Q: The target is an acyl-CoA thioesterase from Alphaproteobacteria: MFESQREITVEWGDCDPADIVFYPNYFRWFDAATAHHFKAAGCAKPELIARFGVVGFPMVDTRATFHAPTAHGDDLVIHTRIPRIGRSSFEVEHRLMRGEDLAVEGWETRVLVRRAEGGGLTSCPVPETLREMLGHAS

The starting binder is an antibody Fv: VH: EVQLVESGGGLVQPGRSLKLSCLASGSNTNIGSMKWIRQAPGKGLEWVASIFSSGRSTYYADTVKGRFTISRDNARNTLYLQMTSLRSEDTALYYCAAVDLDSADFALHFWGPGTVVTVSS VL: EIVLTQSPTTMAASPGEKVTLNCLASSSVSQMTWYQQKSGASPKLWIYGTSKLASGVPNRFSGSGSGTSYSLAISSMEAEDVATYYCLHTGSNQKITFGAGTKLELK

A model of the two together, with the target as the first chain:
């Protein structure tokens, strides 16, 4: 299974008045980490469009578990993997680490979409090639 | 294009100190974490130390912990390795390497040519 | 901590021959990275994410494996493939483990 990593250093602008990360910023970081994961797998947005006709992967559901706060000046690494791929959907796992400590866990359910005739977006099956690029055997 | 150039190597006696530098140059400012990797003559690659892009978090191989200090000066785009209590087994070519934040592979993409450290009586 | 054992230590292959280099981890790891180092040069990223070729790497190279056993293969040896190949594992906290390397020579 393919895994990616993303470095983040917590800045003042990421924090609330108590000097800990304002919680919605974890979801912003996880969203960016998912995009990075596809890029690292060799399938950034231009490739998704050109090779598969896929225009995006909007969020269907997301949640996080906050084990410890993070604060300005912390150096963090987000580990990302896609443990499950359904017909048109996939699940993303994020583990936000401060050193060896797991601070935040994130989960996302996303669906692959293409442009529907007449406008709008419709779900589409995850191509076999994309499954392989994400580290899944058929 | 990022270029890394190490300096500060030389011949030193055991127990002495030496400070290595690595200057990052080029138009790209997307250097992430940086590392020192060494290679003893005729031997394989050995990781020595790592530092985050912030310069705060540092990590060391057990063989150098307590003796070596990695640091960086982001204003000068320079990585350092302060080596103390040098031993003959520290004799190696020391490479500076860096993560490219714009790279899809997040591996050590940038490498310098290395600087030679010889620890001998 | 993780120890990476590469085998063979040295290998010679004729042009066109199939080559397989092995990397055994002391405990299970999720993926493996490979570097190529030619004599007198700095290492170059070769394979990442177990099986993904770095930019500019010829398609005759491939990577595979899971758990503790990983390999780098060349479907048809060429003279330019003469190098030492290192497997590498990156831990969760920026720590790196290298294998001892396999030196690939032309027979």
């Amino acid at each position: 299974m393919f895994e990616s990593q993303r470095e983040i250093t917590v800045e003042w602008g990421d924090c609330d008045p108590a000097d800990i990360v304002f919680y919605p910023n974890y979801f912003r970081w996880f969203d960016a980490a998912t995009a990075h994961h596809f890029k690292a797998a060799g399938c950034a947005k231009p490739e998704l469009i050109a090779r598969f006709g896929v225009v995006g992967f909007p969020m269907v559901d997301t949640r996080a578990t906050f084990h410890a706060p993070t604060a300005h000046g912390d150096d963090l690494v987000i580990h990302t993997r896609i443990p499950r791929i359904g017909r048109s959907s996939f699940e993303v796992e994020h583990r936000l680490m401060r050193g060896e400590d797991l601070a935040v866990e994130g989960w996302e359910t996303r669906v692959l979409v293409r442009r529907a005739e007449g406008g709008g977006l419709t779900s589409c099956p995850v191509p076999e090639t994309l499954r392989e690029m994400l580290g899944h055997a058929s | 294009e990022v270029q890394l150039v190490e300096s500060g190597g030389g011949l030193v006696q055991p127990g002495r100190s030496l400070k290595l530098s690595c200057l990052a140059s080029g138009s790209n400012t997307n250097i992430g974490s940086m590392k020192w990797i060494r290679q003893a003559p005729g031997k394989g690659l050995e990781w020595v130390a790592s530092i985050f892009s912030s310069g705060r978090s540092t990590y060391y191989a057990d063989t150098v912990k307590g003796r070596f200090t990695i640091s960086r000066d982001n204003a000068r785009n320079t990585l350092y390795l302060q080596m103390t209590s040098l031993r003959s087994e520290d004799t190696a070519l020391y490479y500076c390497a860096a993560v490219d934040l714009d790279s899809a592979d997040f591996a050590l993409h940038f490498w310098g040519p290395g600087t030679v450290v010889t620890v001998s009586s | 901590e993780i120890v990476l054992t590469q085998s063979p230590t040295t290998m010679a292959a004729s042009p066109g021959e199939k080559v397989t280099l092995n990397c055994l981890a002391s405990s299970s790891v999720s993926q493996m990275t490979w570097y190529q180092q030619k004599s007198g040069a700095s290492p170059k990223l070769w394979i990442y994410g177990t099986s993904k070729l770095a930019s500019g790497v010829p398609n005759r190279f491939s990577g595979s494996g899971s758990g503790t056993s990983y390999s780098l293969a060349i479907s048809s040896m060429e003279a330019e493939d003469v190098a030492t190949y290192y497997c590498l594992h990156t831990g969760s906290n920026q720590k790196i483990t290298f294998g001892a390397g396999t030196k690939l020579e032309l027979k």

How does it sit on the target?

A: All structures and outcomes here are computed rather than measured, with each effect judged by comparing predicted interfaces. Numbering runs sequentially along each chain, not by an antibody scheme.

Heavy-chain F52, in CDR-H2, lies against target strand residues E7, D75, L76 and V77. Nearby, heavy-chain S54 and S57 hydrogen-bond to target D75, while S33 in CDR-H1 bonds to target E7. CDR-H3 meets the target's helical residues H36 and K39. Light-chain Y48 and K52 bond to the target backbone around A40 and A41, CDR-L1 touches target E3, and light-chain N93 bonds to target E100.

Q: Is predicted binding lower or higher after heavy-chain F52L + light-chain Q94N?

A: Much lower. The variant has no reliable placement on the target. Heavy-chain F52 covers a broad patch in the starting design, whereas light-chain Q94, in CDR-L3, only grazes target E7 and V77. Losing the flat aromatic ring is the likelier cause, though this trial cannot separate the edits.

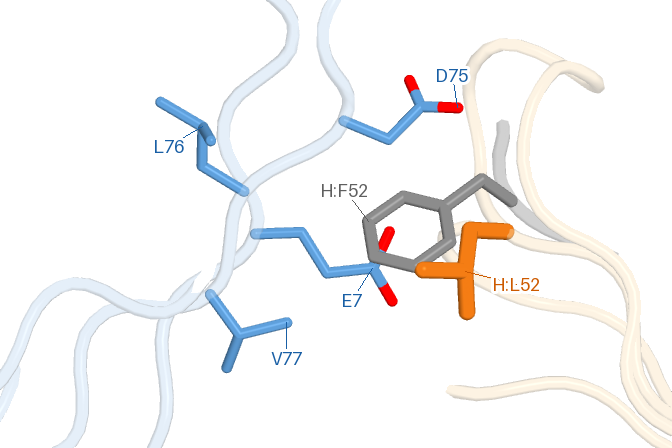
Heavy-chain F52L is laid onto the earlier pose, with the old side chain gray, the new one orange, and target E7, D75, L76 and V77 blue. Throughout, dashed lines are the polar contacts of just the one model drawn; the text counts only contacts that most of the models share.

Q: If heavy-chain G32S + S33N were the only difference from the current lead, would binding remain the same?

A: Yes, it is predicted to stay about the same, so the starting design remains the lead. In CDR-H1, position 32 brushes target E7 either way. N33 gives up serine's hydrogen bonds to E7, but heavy-chain S53 picks up a bond to that glutamate, which may compensate.

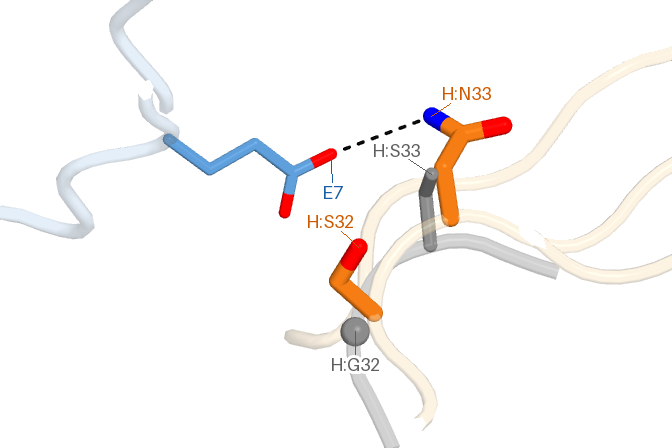
Heavy-chain G32S + S33N is shown beside target E7.

Q: Tell me plainly whether heavy-chain G32T + light-chain G91A helps or harms predicted binding.

A: Neither, really, and the pair is not kept. Heavy-chain T32 grazes target E7 as glycine does, and light-chain position 91, in CDR-L3, has no lasting contact before or after. Elsewhere, heavy-chain S33 loses a bond to target E7 and light-chain N93 lets go of target E100, while heavy-chain S53 bonds to E7 and D102 settles against target K39. These shifts plausibly cancel.

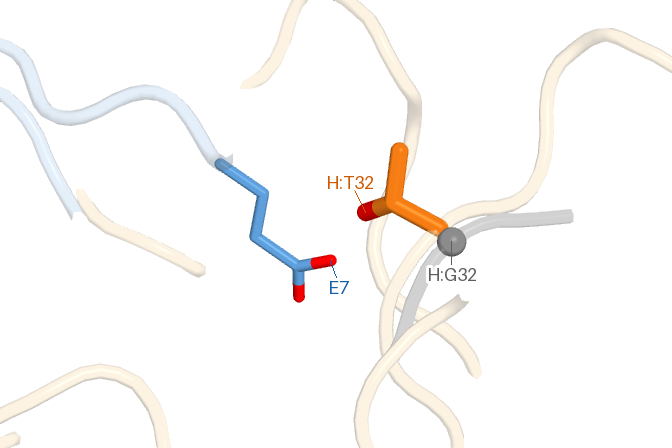
Heavy-chain G32T is shown with target E7.

Q: What does heavy-chain G32Y + F52R do to affinity for the target?

A: It sharply lowers the expected affinity, and no dependable pose emerges. A bulky ring replaces the glycine beside target E7, and a flexible, charged chain replaces the phenylalanine over target L76 and V77. Arginine might seem suited to the acidic E7 and D75, but it is a poor substitute for a flat nonpolar face. Either edit could be responsible.

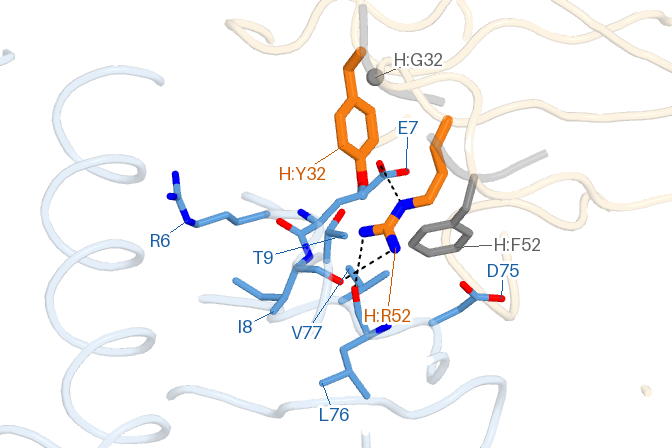
Heavy-chain G32Y + F52R appears with target R6 through T9 and D75 through V77.

Q: Is modelled binding lower or higher after heavy-chain S57Y?

A: Far lower. This CDR-H2 serine nestles against target D75 and hydrogen-bonds to it through both backbone and side chain. The tyrosine variant cannot be placed with confidence. Tyrosine keeps a hydroxyl, but carries it at the end of a large ring, probably too far out to preserve that close fit.

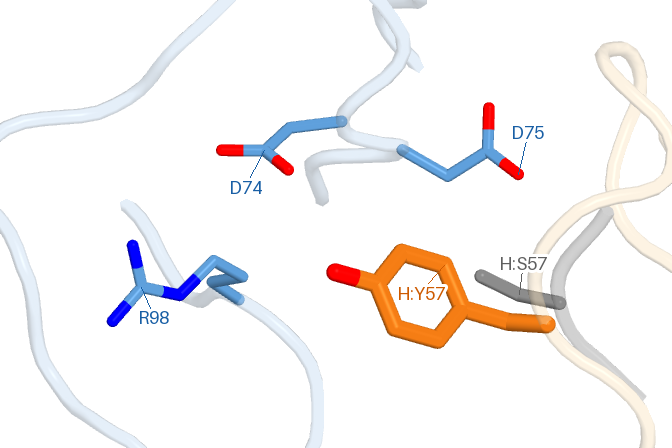
Heavy-chain S57Y is drawn with target D74, D75 and R98.

Q: Would binding stay the same with only heavy-chain S54H + light-chain N93R changed?

A: No, it is predicted to fall steeply, leaving no trustworthy pose. Both original residues hydrogen-bond to acids: heavy-chain S54 to target D75, and light-chain N93, in CDR-L3, to target E100. The larger replacements may not fit those short contacts, even though arginine offers an opposite charge. Their separate effects are unknown.

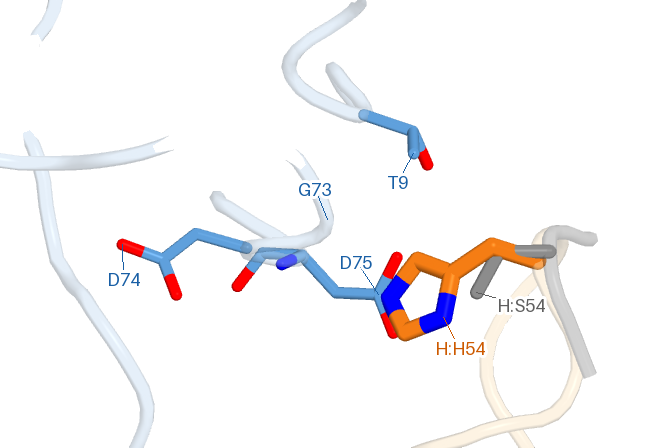
Heavy-chain S54H is laid onto the earlier pose near target T9, G73, D74 and D75.

Q: Plainly, does heavy-chain F52T help or harm?

A: It badly harms predicted binding. The ring's packing across target E7, D75, L76 and V77 gives way to an uncertain placement. This edit isolates position 52, and threonine is probably too small to cover the patch. The paired leucine and arginine trials also fit a need for a broad aromatic surface.

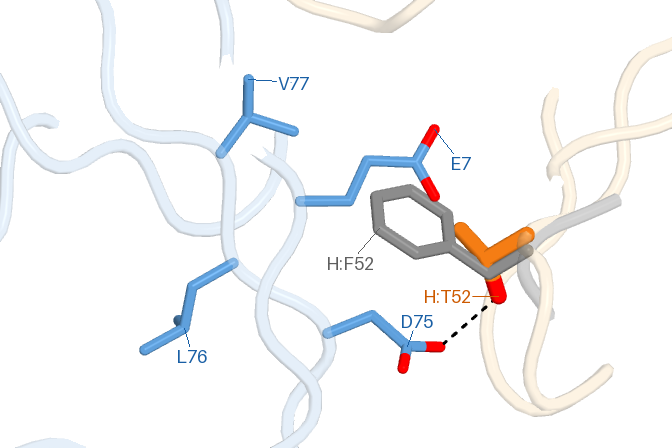
Heavy-chain F52T is shown against target E7, D75, L76 and V77.

Q: What does heavy-chain S57E do to affinity?

A: It lowers the computed affinity greatly, and the variant finds no convincing pose. Glutamate removes the hydroxyl that donates a hydrogen bond to target D75 and brings a negative charge close to that acid. Repulsion may contribute, but the tyrosine result suggests that size matters too.

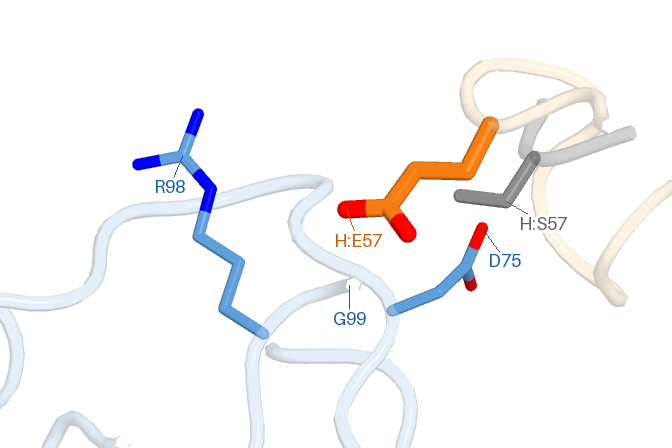
Heavy-chain S57E appears beside target D75, R98 and G99.

Q: Is binding lower or higher after heavy-chain G32Y alone?

A: Much lower in the prediction, so the starting design still leads. Glycine scarcely touches target E7, and the tyrosine variant has no reliable pose, so contacts do not explain the loss. Since serine and threonine are tolerated in their paired trials, the ring may crowd the interface or distort CDR-H1. This also means the earlier G32Y + F52R loss cannot be pinned on arginine.

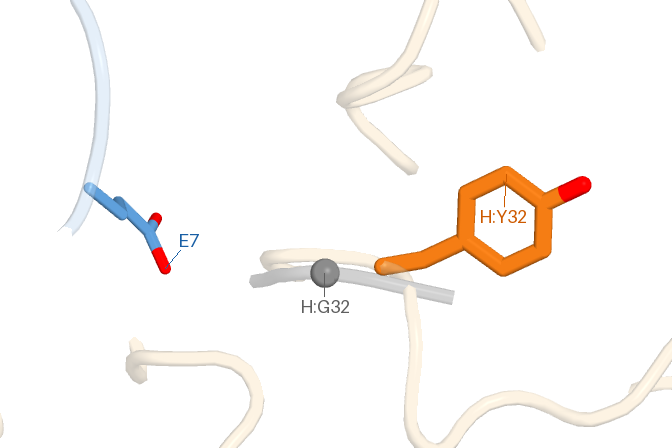
Heavy-chain G32Y is drawn next to target E7.

Q: If heavy-chain A104S + F106L were the only difference, would binding remain the same?

A: No, it is predicted to increase, and this becomes the current lead. These CDR-H3 residues change partners. Before, A104 rests on target K39 and F106 on target H36, both helical. Afterward, S104 forms a backbone-to-backbone hydrogen bond with target Q5, and L106 lies against target Q5 and E7. The loop seems better seated along the strand. The new bond does not use serine's hydroxyl, so loop shape may be what matters, and neither edit can take the credit alone.

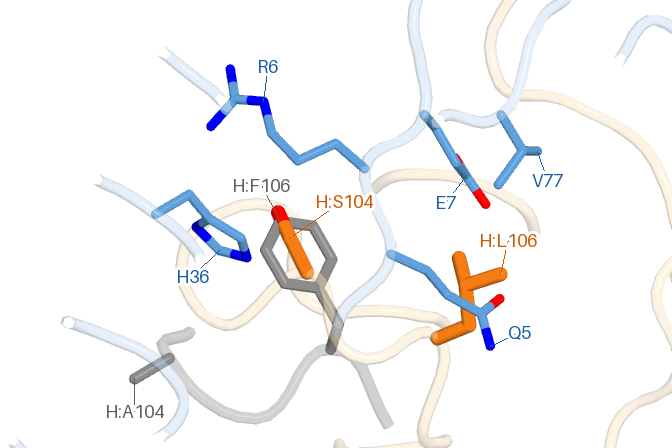
Heavy-chain A104S + F106L is shown with the old binder laid onto the new pose, near target Q5, R6, E7, H36 and V77.

Q: Tell me plainly whether heavy-chain L101K helps or harms.

A: It helps predicted binding and joins the current lead. This CDR-H3 leucine only skims target E7, and lysine makes no persistent target contact, so the contacts leave the gain unexplained. A positive charge might suit the acidic surroundings or influence the loop's shape, but no salt bridge to the target appears.

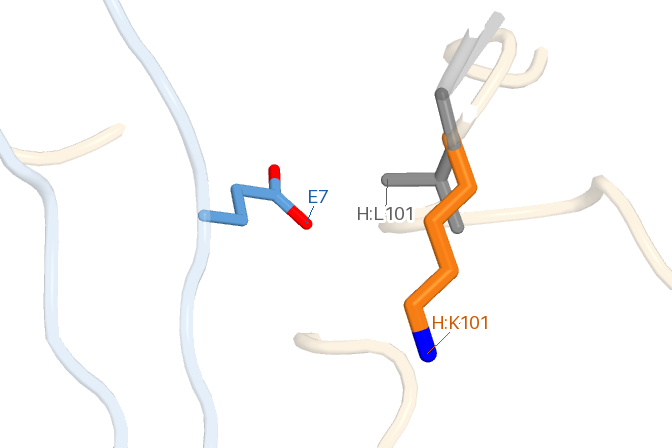
Heavy-chain L101K is shown with target E7.

Q: What does light-chain Y48E do to affinity?

A: It lowers the modelled affinity and is not kept. In the current lead, this framework tyrosine leans on target F2 and hydrogen-bonds to the backbone of target A40. Glutamate holds neither contact, probably because it lacks the ring and the donor hydroxyl. Light-chain K52 also leaves target F2 and shifts its bond from target A41 to A40. New CDR-L3 contacts with target M97 and G99 apparently do not make up the difference.

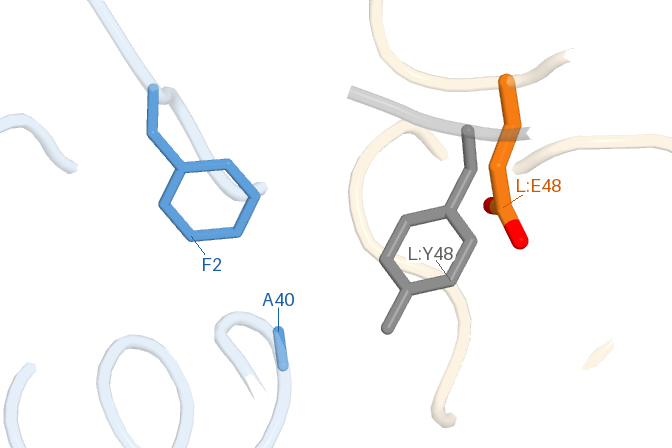
Light-chain Y48E appears with target F2 and A40.

Q: Is predicted binding lower or higher after heavy-chain D105S?

A: Higher, and the edit is carried forward. The CDR-H3 aspartate hardly reaches target Q5, whereas serine pairs with it backbone to backbone, and heavy-chain L106 adds a backbone hydrogen bond to Q5. A smaller, uncharged residue probably lets the loop lie closer to the strand. The gain comes even though heavy-chain S104 loses its packing on target A40 and light-chain Y48 loses its bond there.

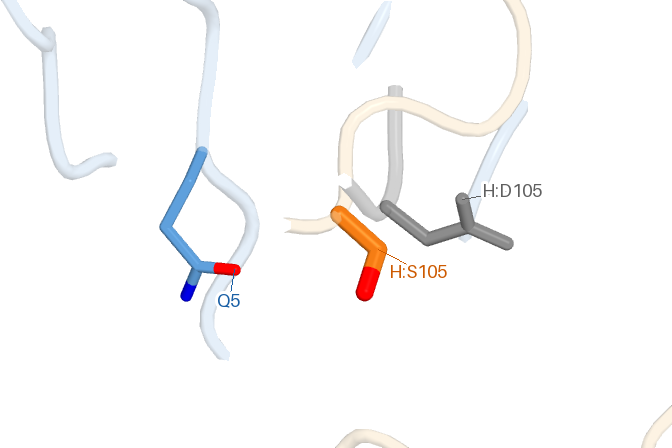
Heavy-chain D105S is drawn beside target Q5.

Q: If heavy-chain S57R were the only change to the current lead, would binding hold steady?

A: No, it is expected to decrease, so serine stays. Arginine still rests against target D75 but loses the hydrogen bonds to it. Heavy-chain S53 gains a bond to target T9 and heavy-chain L106 reaches target V77, without rescuing the result. Alongside tyrosine and glutamate, this suggests that a compact hydrogen-bonding fit matters more here than opposite charge.

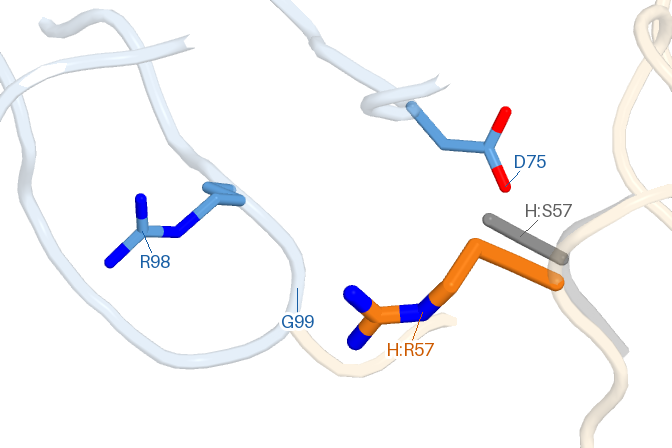
Heavy-chain S57R is shown near target D75, R98 and G99.

Q: Does light-chain Y48E help or harm now that the lead carries heavy-chain D105S?

A: It harms predicted binding severely, and tyrosine stays. Here light-chain Y48 only brushes target A40, and glutamate has no stable contact, so the direct loss looks small. However, light-chain K52 loses its hold on target F2 and A41, and heavy-chain S105 loses its backbone pairing with target Q5. The tyrosine may support the neighbouring loops even when it contributes little contact itself.

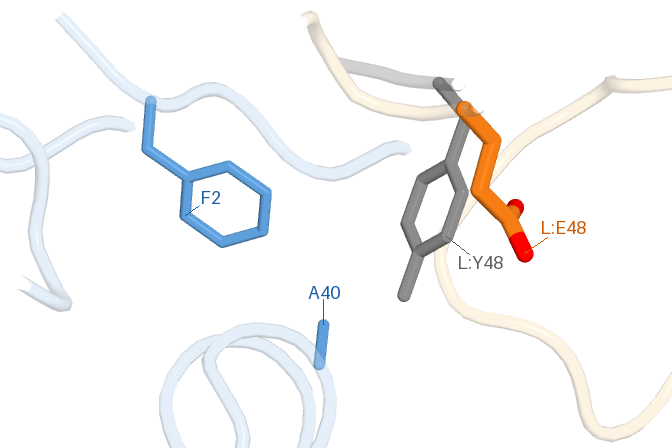
Light-chain Y48E is drawn with target F2 and A40.

Q: Which design comes out best overall?

A: The one carrying heavy-chain L101K + A104S + D105S + F106L, with the light chain unchanged. It has a confidently modelled interface and is predicted to bind far better than the start.

Its sequence is: VH: EVQLVESGGGLVQPGRSLKLSCLASGSNTNIGSMKWIRQAPGKGLEWVASIFSSGRSTYYADTVKGRFTISRDNARNTLYLQMTSLRSEDTALYYCAAVDKDSSSLALHFWGPGTVVTVSS VL: EIVLTQSPTTMAASPGEKVTLNCLASSSVSQMTWYQQKSGASPKLWIYGTSKLASGVPNRFSGSGSGTSYSLAISSMEAEDVATYYCLHTGSNQKITFGAGTKLELK

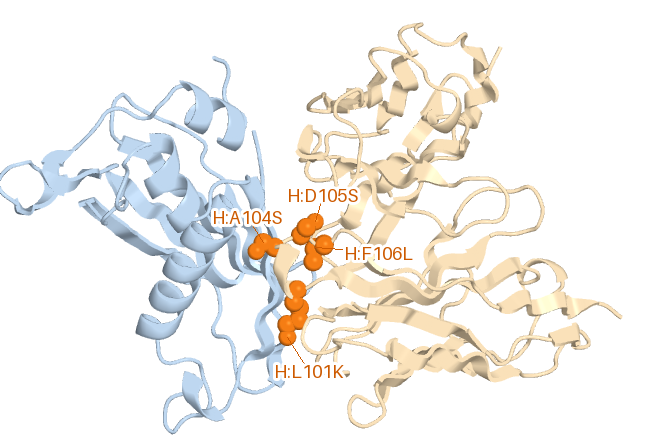
The whole final complex shows the target in pale blue and the binder in pale orange, with side chains that differ from the start as orange spheres.

Q: What does this target want from a binder?

A: The predictions favor a binder that lies along its exposed strands. Heavy-chain F52 supplies an aromatic face over target E7, D75, L76 and V77. Small hydrogen-bond donors surround it, with heavy-chain S54 and S57 at target D75 and the apparently more replaceable S33 at target E7.

In CDR-H3, they favor serines at 104 and 105 pairing with the backbone of target Q5, leucine at 106 packing alongside, and, for unclear reasons, lysine at 101. On the light chain, K52 holds target F2, A41 and M133, probably supported by Y48, while N93 meets target E100.

They argue against giving up the ring at heavy-chain 52, putting a large residue of any charge at heavy-chain 57, adding a bulky ring at heavy-chain 32, or replacing light-chain Y48 with an acid.